# Substitutions in a minibinder against a SpoIIAA-like protein

The starting design is a 64-residue helical minibinder, and the model cannot place it on its target, a SpoIIAA-like protein from Betaproteobacteria, with any confidence. All structures and outcomes here are computed predictions, and none has been measured.

Target sequence: MSRFTLTEVTPSVPEGLRCRFLLADRAQTQRMTVLVVAFEGDYPDGSLGNNHGAFIATRTLHGLHAFGADCVVLDFRAMTYRWGNTLLQVFQDISQFMDSDGEPGAPPFPVLAVTSEKSRAAFLGLVTPNGRPVPPWHFDDIDAAIACGSRKAEEWLAS

Starting binder: GVTKEELINKYKKAEGQFNIHEVVELGRKYFAENGYDLENLPEEEREILKKILSAVRFFEKQEQ

Predicted complex (target, then binder):
Amino acid sequence: MSRFTLTEVTPSVPEGLRCRFLLADRAQTQRMTVLVVAFEGDYPDGSLGNNHGAFIATRTLHGLHAFGADCVVLDFRAMTYRWGNTLLQVFQDISQFMDSDGEPGAPPFPVLAVTSEKSRAAFLGLVTPNGRPVPPWHFDDIDAAIACGSRKAEEWLAS
Amino acid sequence: GVTKEELINKYKKAEGQFNIHEVVELGRKYFAENGYDLENLPEEEREILKKILSAVRFFEKQEQ
């Protein structure tokens, strides 16, 4: 065979989930670029969420590079999330891409999450190991998340 | 110790439920005893164990 057949393909966009990119005013965040990625709609239950998890991860990574973000706040307040494990891969994918070159002991790229009653119970069950406290990178208040993200971004850039 | 079958079965049961953390704890024990070499496994088992290993590593990193 002296040549390959190529077929044009387009990645599917998951149904029922939308994404917005927002930047905090750098004057209010110590000149740090704080990216908020807001998701709205429905995250499917259980294993049906695989494509939605991939969408969240890839949109977030695209935004991080496009806007030169020093941290990211994942805003799940308008996303319905009831149960399932596939959302965990979002955090795994971001860390693998952003932290793979880090020195041992270097702080990770700052990723924070904000939830509402639509997502909080399921989200905390997903990310909180049994017998451990709620992760310090989880918030129910977007302003607290942005302020924390700004501080973590300073630490990350100084490392 | 923890067998490959125990771990895979626990993962499959948890996939339809909201309780990955028992799988993560079992996975930590399994990988500590058996290492991370997955090359000689059937593809389905290898893909499941890769997912479990990724979760184990994520939560270990959170503890640091």
């Amino acid at each position: 065979m002296s040549r390959f057949t190529l077929t044009e393909v387009t990645p599917s966009v998951p149904e029922g989930l939308r994404c917005r990119f927002l930047l905090a005013d750098r004057a209010q965040t110590q000149r740090m670029t704080v990216l908020v990625v807001a998701f709205e709609g429905d995250y499917p239950d259980g294993s049906l969420g695989n494509n939605h998890g991939a969408f969240i991860a890839t949109r977030t990574l695209h935004g991080l590079h496009a806007f030169g973000a020093d941290c990211v706040v994942l805003d799940f307040r308008a996303m319905t999330y009831r149960w399932g494990n596939t959302l965990l891969q979002v955090f795994q994918d971001i860390s693998q891409f952003m932290d793979s070159d880090g020195e041992p002991g270097a702080p990770p790229f700052p990723v924070l999450a904000v939830t509402s009653e639509k997502s909080r119970a399921a989200f905390l069950g997903l990310v909180t190991p049994n017998g451990r406290p709620v992760p310090p990178w989880h918030f129910d208040d977007i302003d607290a998340a942005i302020a924390c993200g700004s501080r973590k971004a300073e630490e990350w850039l100084a490392s | 110790g923890v067998t490959k079958e125990e771990l895979i079965n626990k993962y499959k049961k948890a996939e339809g439920q909201f309780n990955i953390h028992e799988v993560v704890e079992l996975g930590r024990k399994y990988f500590a005893e058996n290492g991370y070499d997955l090359e000689n496994l059937p593809e389905e088992e290898r893909e499941i164990l890769k997912k479990i290993l990724s979760a184990v590593r994520f939560f270990e990193k959170q503890e640091q």

Each variant is built on the template, meaning the best design so far, and compared with it. Substitutions are always in the binder.

## The binder's loop and helices 2 and 3

The first variant combines A14S in the loop after helix 1, I20L in helix 2 and F58G in helix 3, and predicted affinity is lower. Glycine removes an aromatic ring and tends to loosen helices, but neither design docks reliably, so contacts offer no explanation.

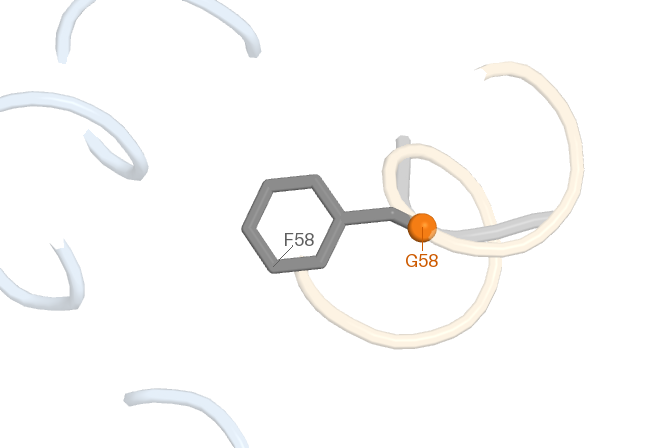
F58G, with the old binder overlaid on the new pose and no target residue near enough to draw; close-ups show old side chains gray, new ones orange and target residues blue. In every panel, a dashed line is a polar contact in that particular model; the text goes by what most predictions agree on, which may be fewer bonds.

F18M and H21Y in helix 2, together with Q62V in helix 3, also give lower predicted affinity. An aromatic ring leaves position 18 and a larger one arrives at 21, while the placement stays uncertain.

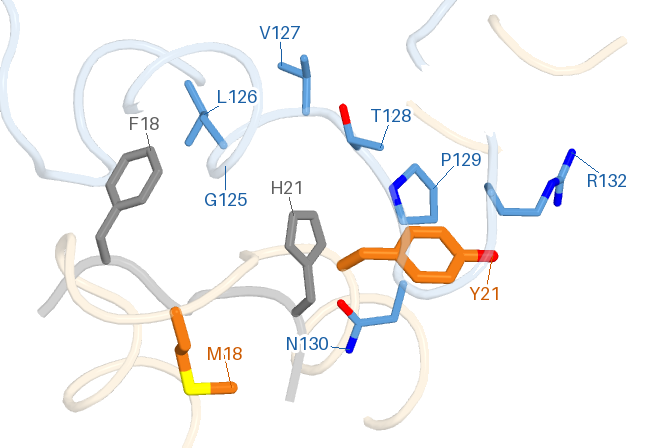
H21Y and F18M with target residues G125 to N130 and R132.

With E15G, K51R and F58I, predicted affinity falls. The loop loses a charge and helix 3 trades a ring for a branched side chain, again without a dependable pose to interpret.

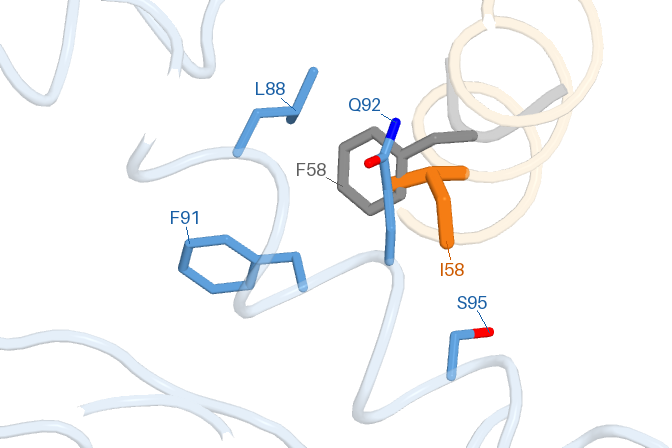
F58I with target L88, F91, Q92 and S95.

Q17W, H21V and F58I leave predicted affinity below the template's. Two polar positions in helix 2 turn hydrophobic, yet no defined interface emerges. The starting design remains the template.

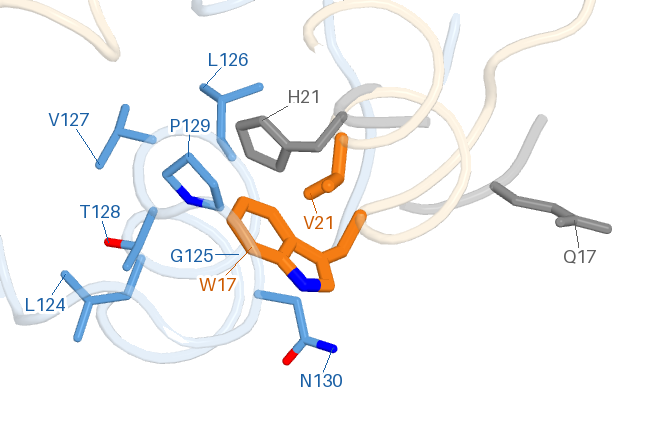
H21V and Q17W with target residues L124 to N130.

For F18E, K50E and K61R, predicted affinity is higher, and the binder now takes up a well-defined position. E18 lies against target W83, R61 hydrogen-bonds to target S95, and E50 has no lasting partner. Arginine's reach or the added negative charge may help, but the effects cannot be separated. All three substitutions enter the template.

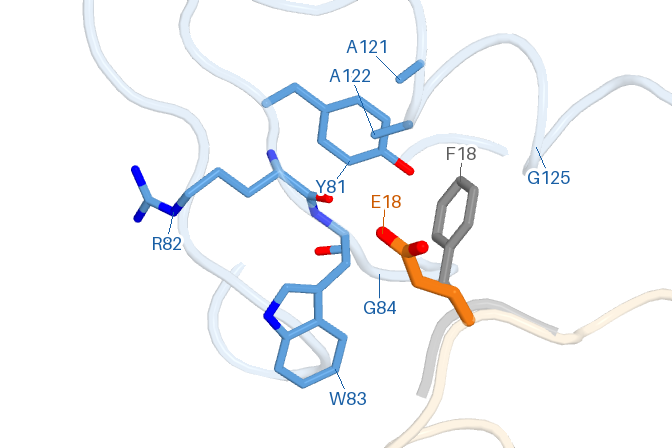
F18E with target Y81 to G84, A121, A122 and G125.

## Around target W83, N85, L88 and P129

Predicted affinity drops with H21Q, A55Y and F58L, and the pose becomes uncertain. In the template, H21 hydrogen-bonds to the target backbone at G125, L126 and T128 and rests against T128 and P129. Binder F58 sits on target L88 and F91, while binder A55 only grazes target L88 and Q92. Losing both rings, or crowding a tyrosine into alanine's space, could each spoil the fit.

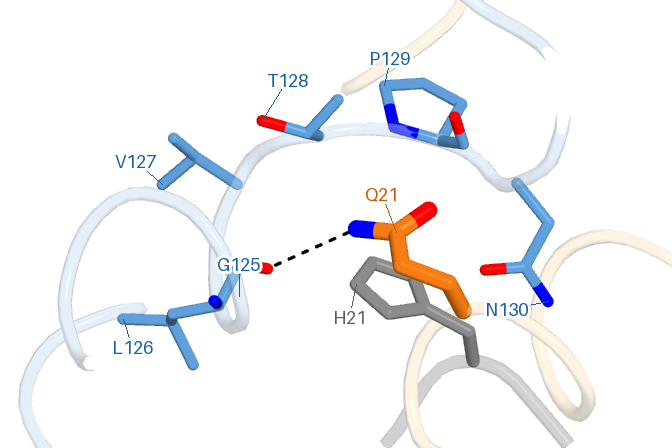
H21Q with target residues G125 to N130.

G16I, E18F and H21T make predicted affinity much lower, with no reliable placement. Binder G16 brushes target W83 in the template, and isoleucine may restrict the loop there. E18F undoes an earlier substitution beside the same tryptophan, and threonine is probably too short to reproduce histidine's bonds to the target backbone.

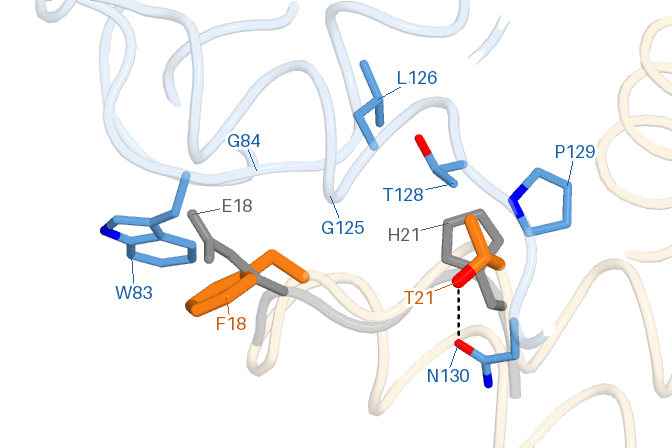
H21T and E18F with target W83, G84, G125, L126 and T128 to N130.

The variant carrying I20M, F59G and E63S has far lower predicted affinity and loses its defined pose. The template sets I20 against target N85, F59 against target L88, V127 and P129, and E63 in a salt bridge with target R132. Stripping the phenylalanine from that hydrophobic patch is a plausible cause, though not an isolated one.

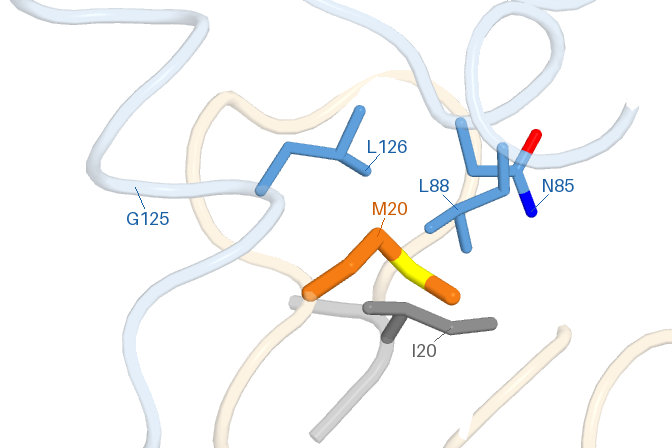
I20M with target N85, L88, G125 and L126.

A14G, I20K and E63D likewise lower predicted affinity sharply and leave the docking unresolved. The template's A14 backbone hydrogen-bonds to target N85, beside binder I20. A more flexible loop and a charge in place of isoleucine may disturb that corner, while aspartate shortens the reach toward target R132.

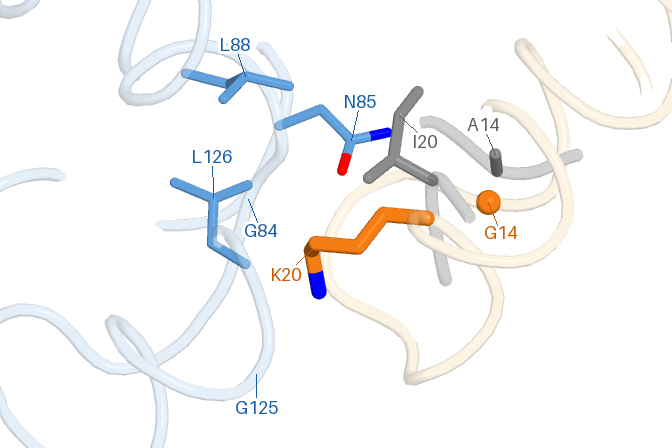
I20K and A14G with target G84, N85, L88, G125 and L126.

Predicted affinity rises with E15D and R28K. Binder E15 skims target G46, S47, W83 and N85, whereas D15 skims only W83, and position 28 has no steady partner in either design. Elsewhere, binder F58 gains contact with target W137 and the salt bridge from binder E63 to target R132 disappears, suggesting that the bridge is dispensable. This variant becomes the template.

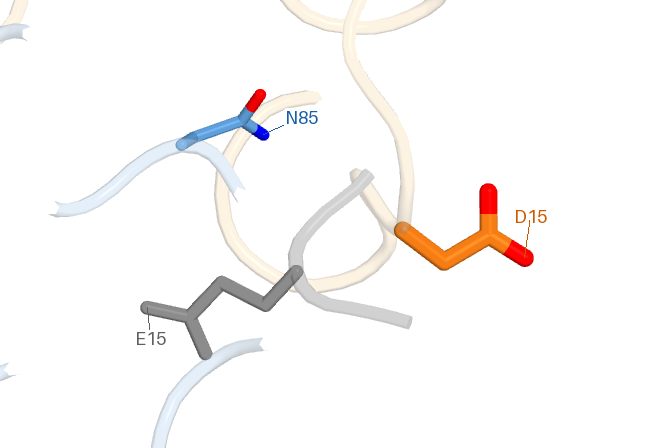
E15D with target N85.

## Helix 3 along the target's L88 to S95 helix, and the loop by W83

F58I paired with Q62M gives lower predicted affinity. I58 still meets target L88 and F91 and adds Q92, but no longer reaches W137. M62 lies against target F91 and W137 without the hydrogen bond that glutamine makes to W137. Binder S54 also loses target Q92, and binder F59 loses target P129. Hydrophobic bulk alone seems a poor replacement for a broad ring and a polar partner.

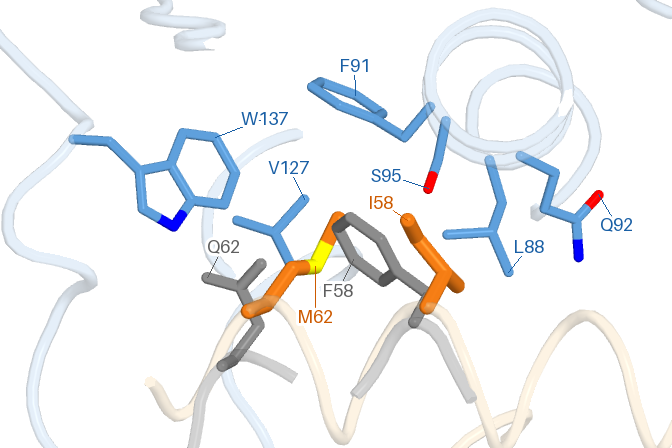
F58I and Q62M with target L88, F91, Q92, S95, V127 and W137.

With D15E and N19D, predicted affinity is much higher. The substituted sites hardly explain it: position 15 only brushes target W83 either way, and position 19, at the start of helix 2, makes no persistent contact. Binder Q17 gains a hydrogen bond to the target G84 backbone and binder F58 reaches target V127, while binder H21 lets go of target T128. Aspartate often stabilizes the first turn of a helix, so D19 may act indirectly. Both substitutions are kept.

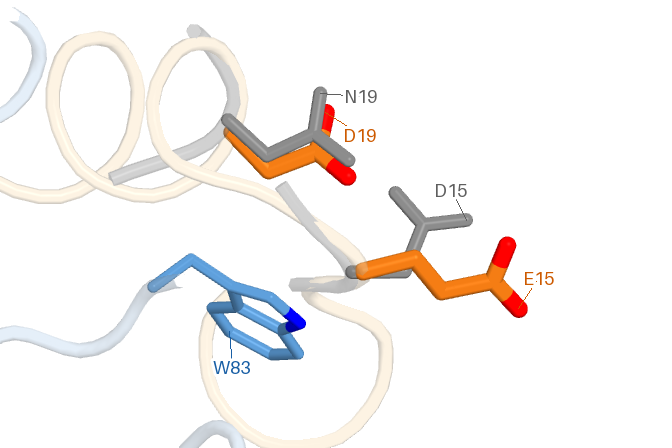
D15E and N19D with target W83, the old binder overlaid on the new pose.

K51D and R57H, both in helix 3, bring a steep fall in predicted affinity. K51 lightly touches target N50, N85 and Q89, and D51 instead hydrogen-bonds to N50. R57 lies along target Q92, which H57 scarcely reaches. The new bond evidently does not make up for replacing two long, positive side chains.

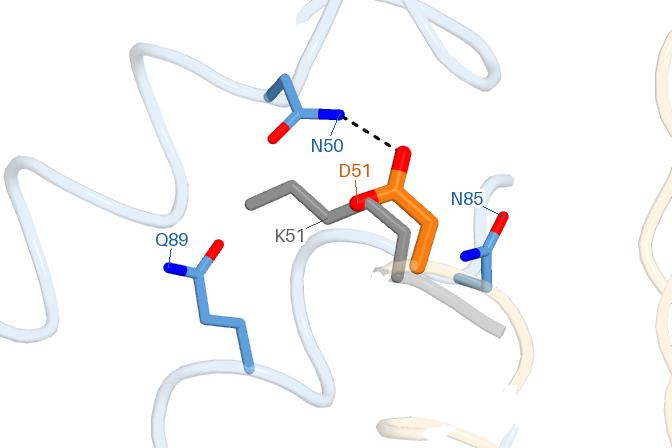
K51D with target N50, N85 and Q89.

Predicted affinity is far lower for A14L with S54A. Alanine 14 grazes target W83, whereas leucine settles against target N85, and position 54 keeps its contact with target Q92. Binder H21 regains target T128, but binder Q17 loses its hydrogen bonds to target Y81 and G84, and binder F58 loses target V127. The bulkier loop residue may shift the binder away from those anchors.

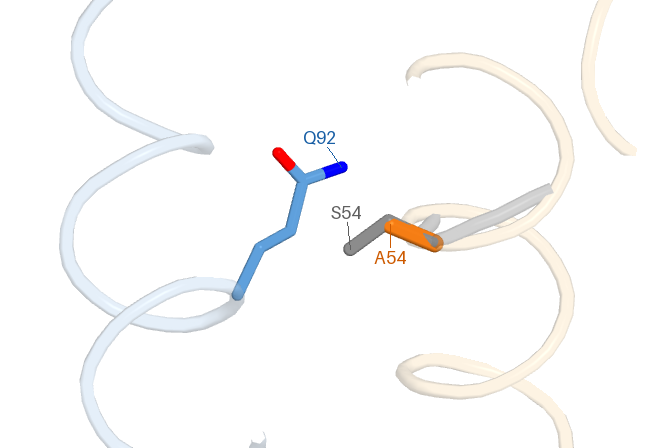
S54A with target Q92, the old binder overlaid on the new pose.

E15D, G16S and I20L together reduce predicted affinity greatly. Positions 15 and 16 still only brush target W83, and L20 adds target G84 to isoleucine's contacts with W83 and N85. Binder Q17 gains a hydrogen bond to target N85 but loses those to target Y81 and the A122 backbone, along with its contact with G125. Binder H21 picks up target L126. Displacement of Q17 may be the cost. Since E15D also appears in an earlier improvement, aspartate there is not uniformly harmful.

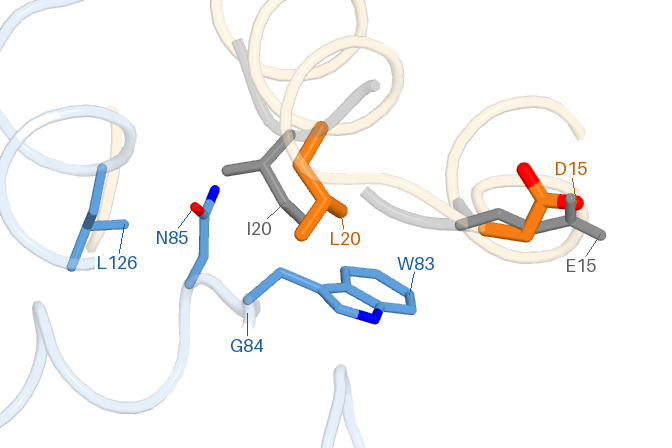
I20L and E15D with target W83, G84, N85 and L126.

E15K, S54V and Q62E yield higher predicted affinity. Position 15 goes from a glancing contact with target W83 to a hydrogen bond made through the binder backbone, so lysine's charge need not be the reason. V54 covers target L88 and Q89 as well as the Q92 that serine touches, plausibly filling the space better. E62 preserves glutamine's hydrogen bond and packing with target W137, and the backbone of binder K51 gains a bond to target N85. All three substitutions are carried forward.

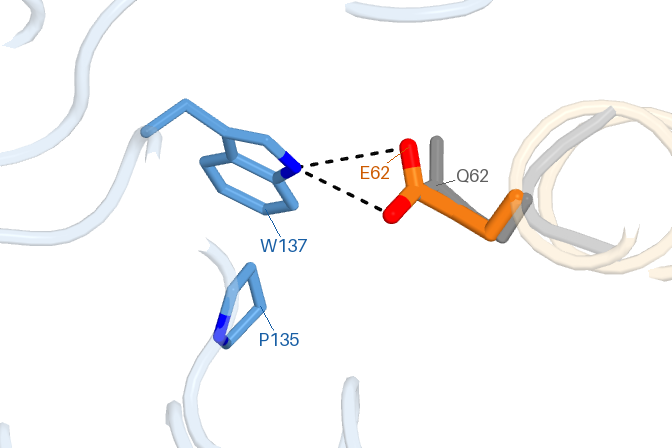
Q62E with target P135 and W137.

## The resulting complex

This last variant is the best overall, with a confidently modelled interface and far higher predicted affinity than the start. It carries E15K, F18E, N19D, R28K, K50E, S54V, K61R and Q62E.

Final binder: GVTKEELINKYKKAKGQEDIHEVVELGKKYFAENGYDLENLPEEEREILEKILVAVRFFEREEQ

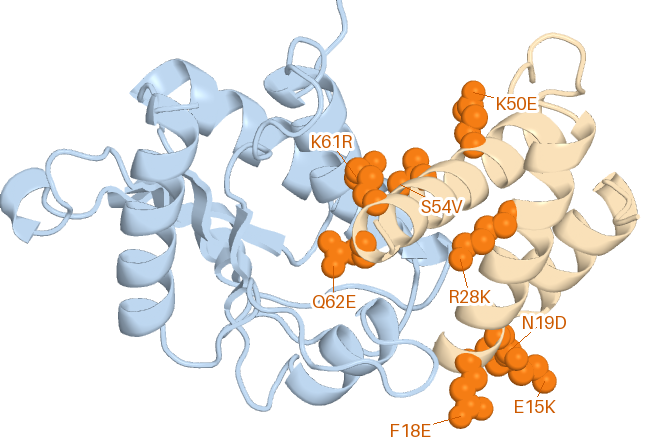
The whole final complex, with the target pale blue, the binder pale orange and side chains that differ from the start as orange spheres.

## What this target wants from a binder

Substitutions arrive in groups, so preferences at single positions are inferences. The predictions favor aromatic rings at binder positions 58 and 59, spanning the target's hydrophobic patch of L88, F91, V127, P129 and W137, with valine at 54 beside them.

Around that patch they favor well-placed polar groups. Binder Q17 bonds to target Y81 and the backbone of G84 and A122, and binder H21 to the backbone of target G125 and L126. Long basic residues at binder 51, 57 and 61 follow the target helix past Q89, Q92 and S95, while glutamate or glutamine at binder 62 accepts a hydrogen bond from target W137.

Near target W83 and N85, the favored binder has Y11 bonding to N85, small residues at 14 and 16, and isoleucine at 20. Aspartate at 19 accompanies a large predicted gain without a steady target contact.

The predictions argue against shrinking the binder's phenylalanines, replacing its H21, shortening its K51 and R57, or adding bulk at 14 and 16. They also argue against accepting a new contact at the expense of the hydrogen bonds made by binder Q17.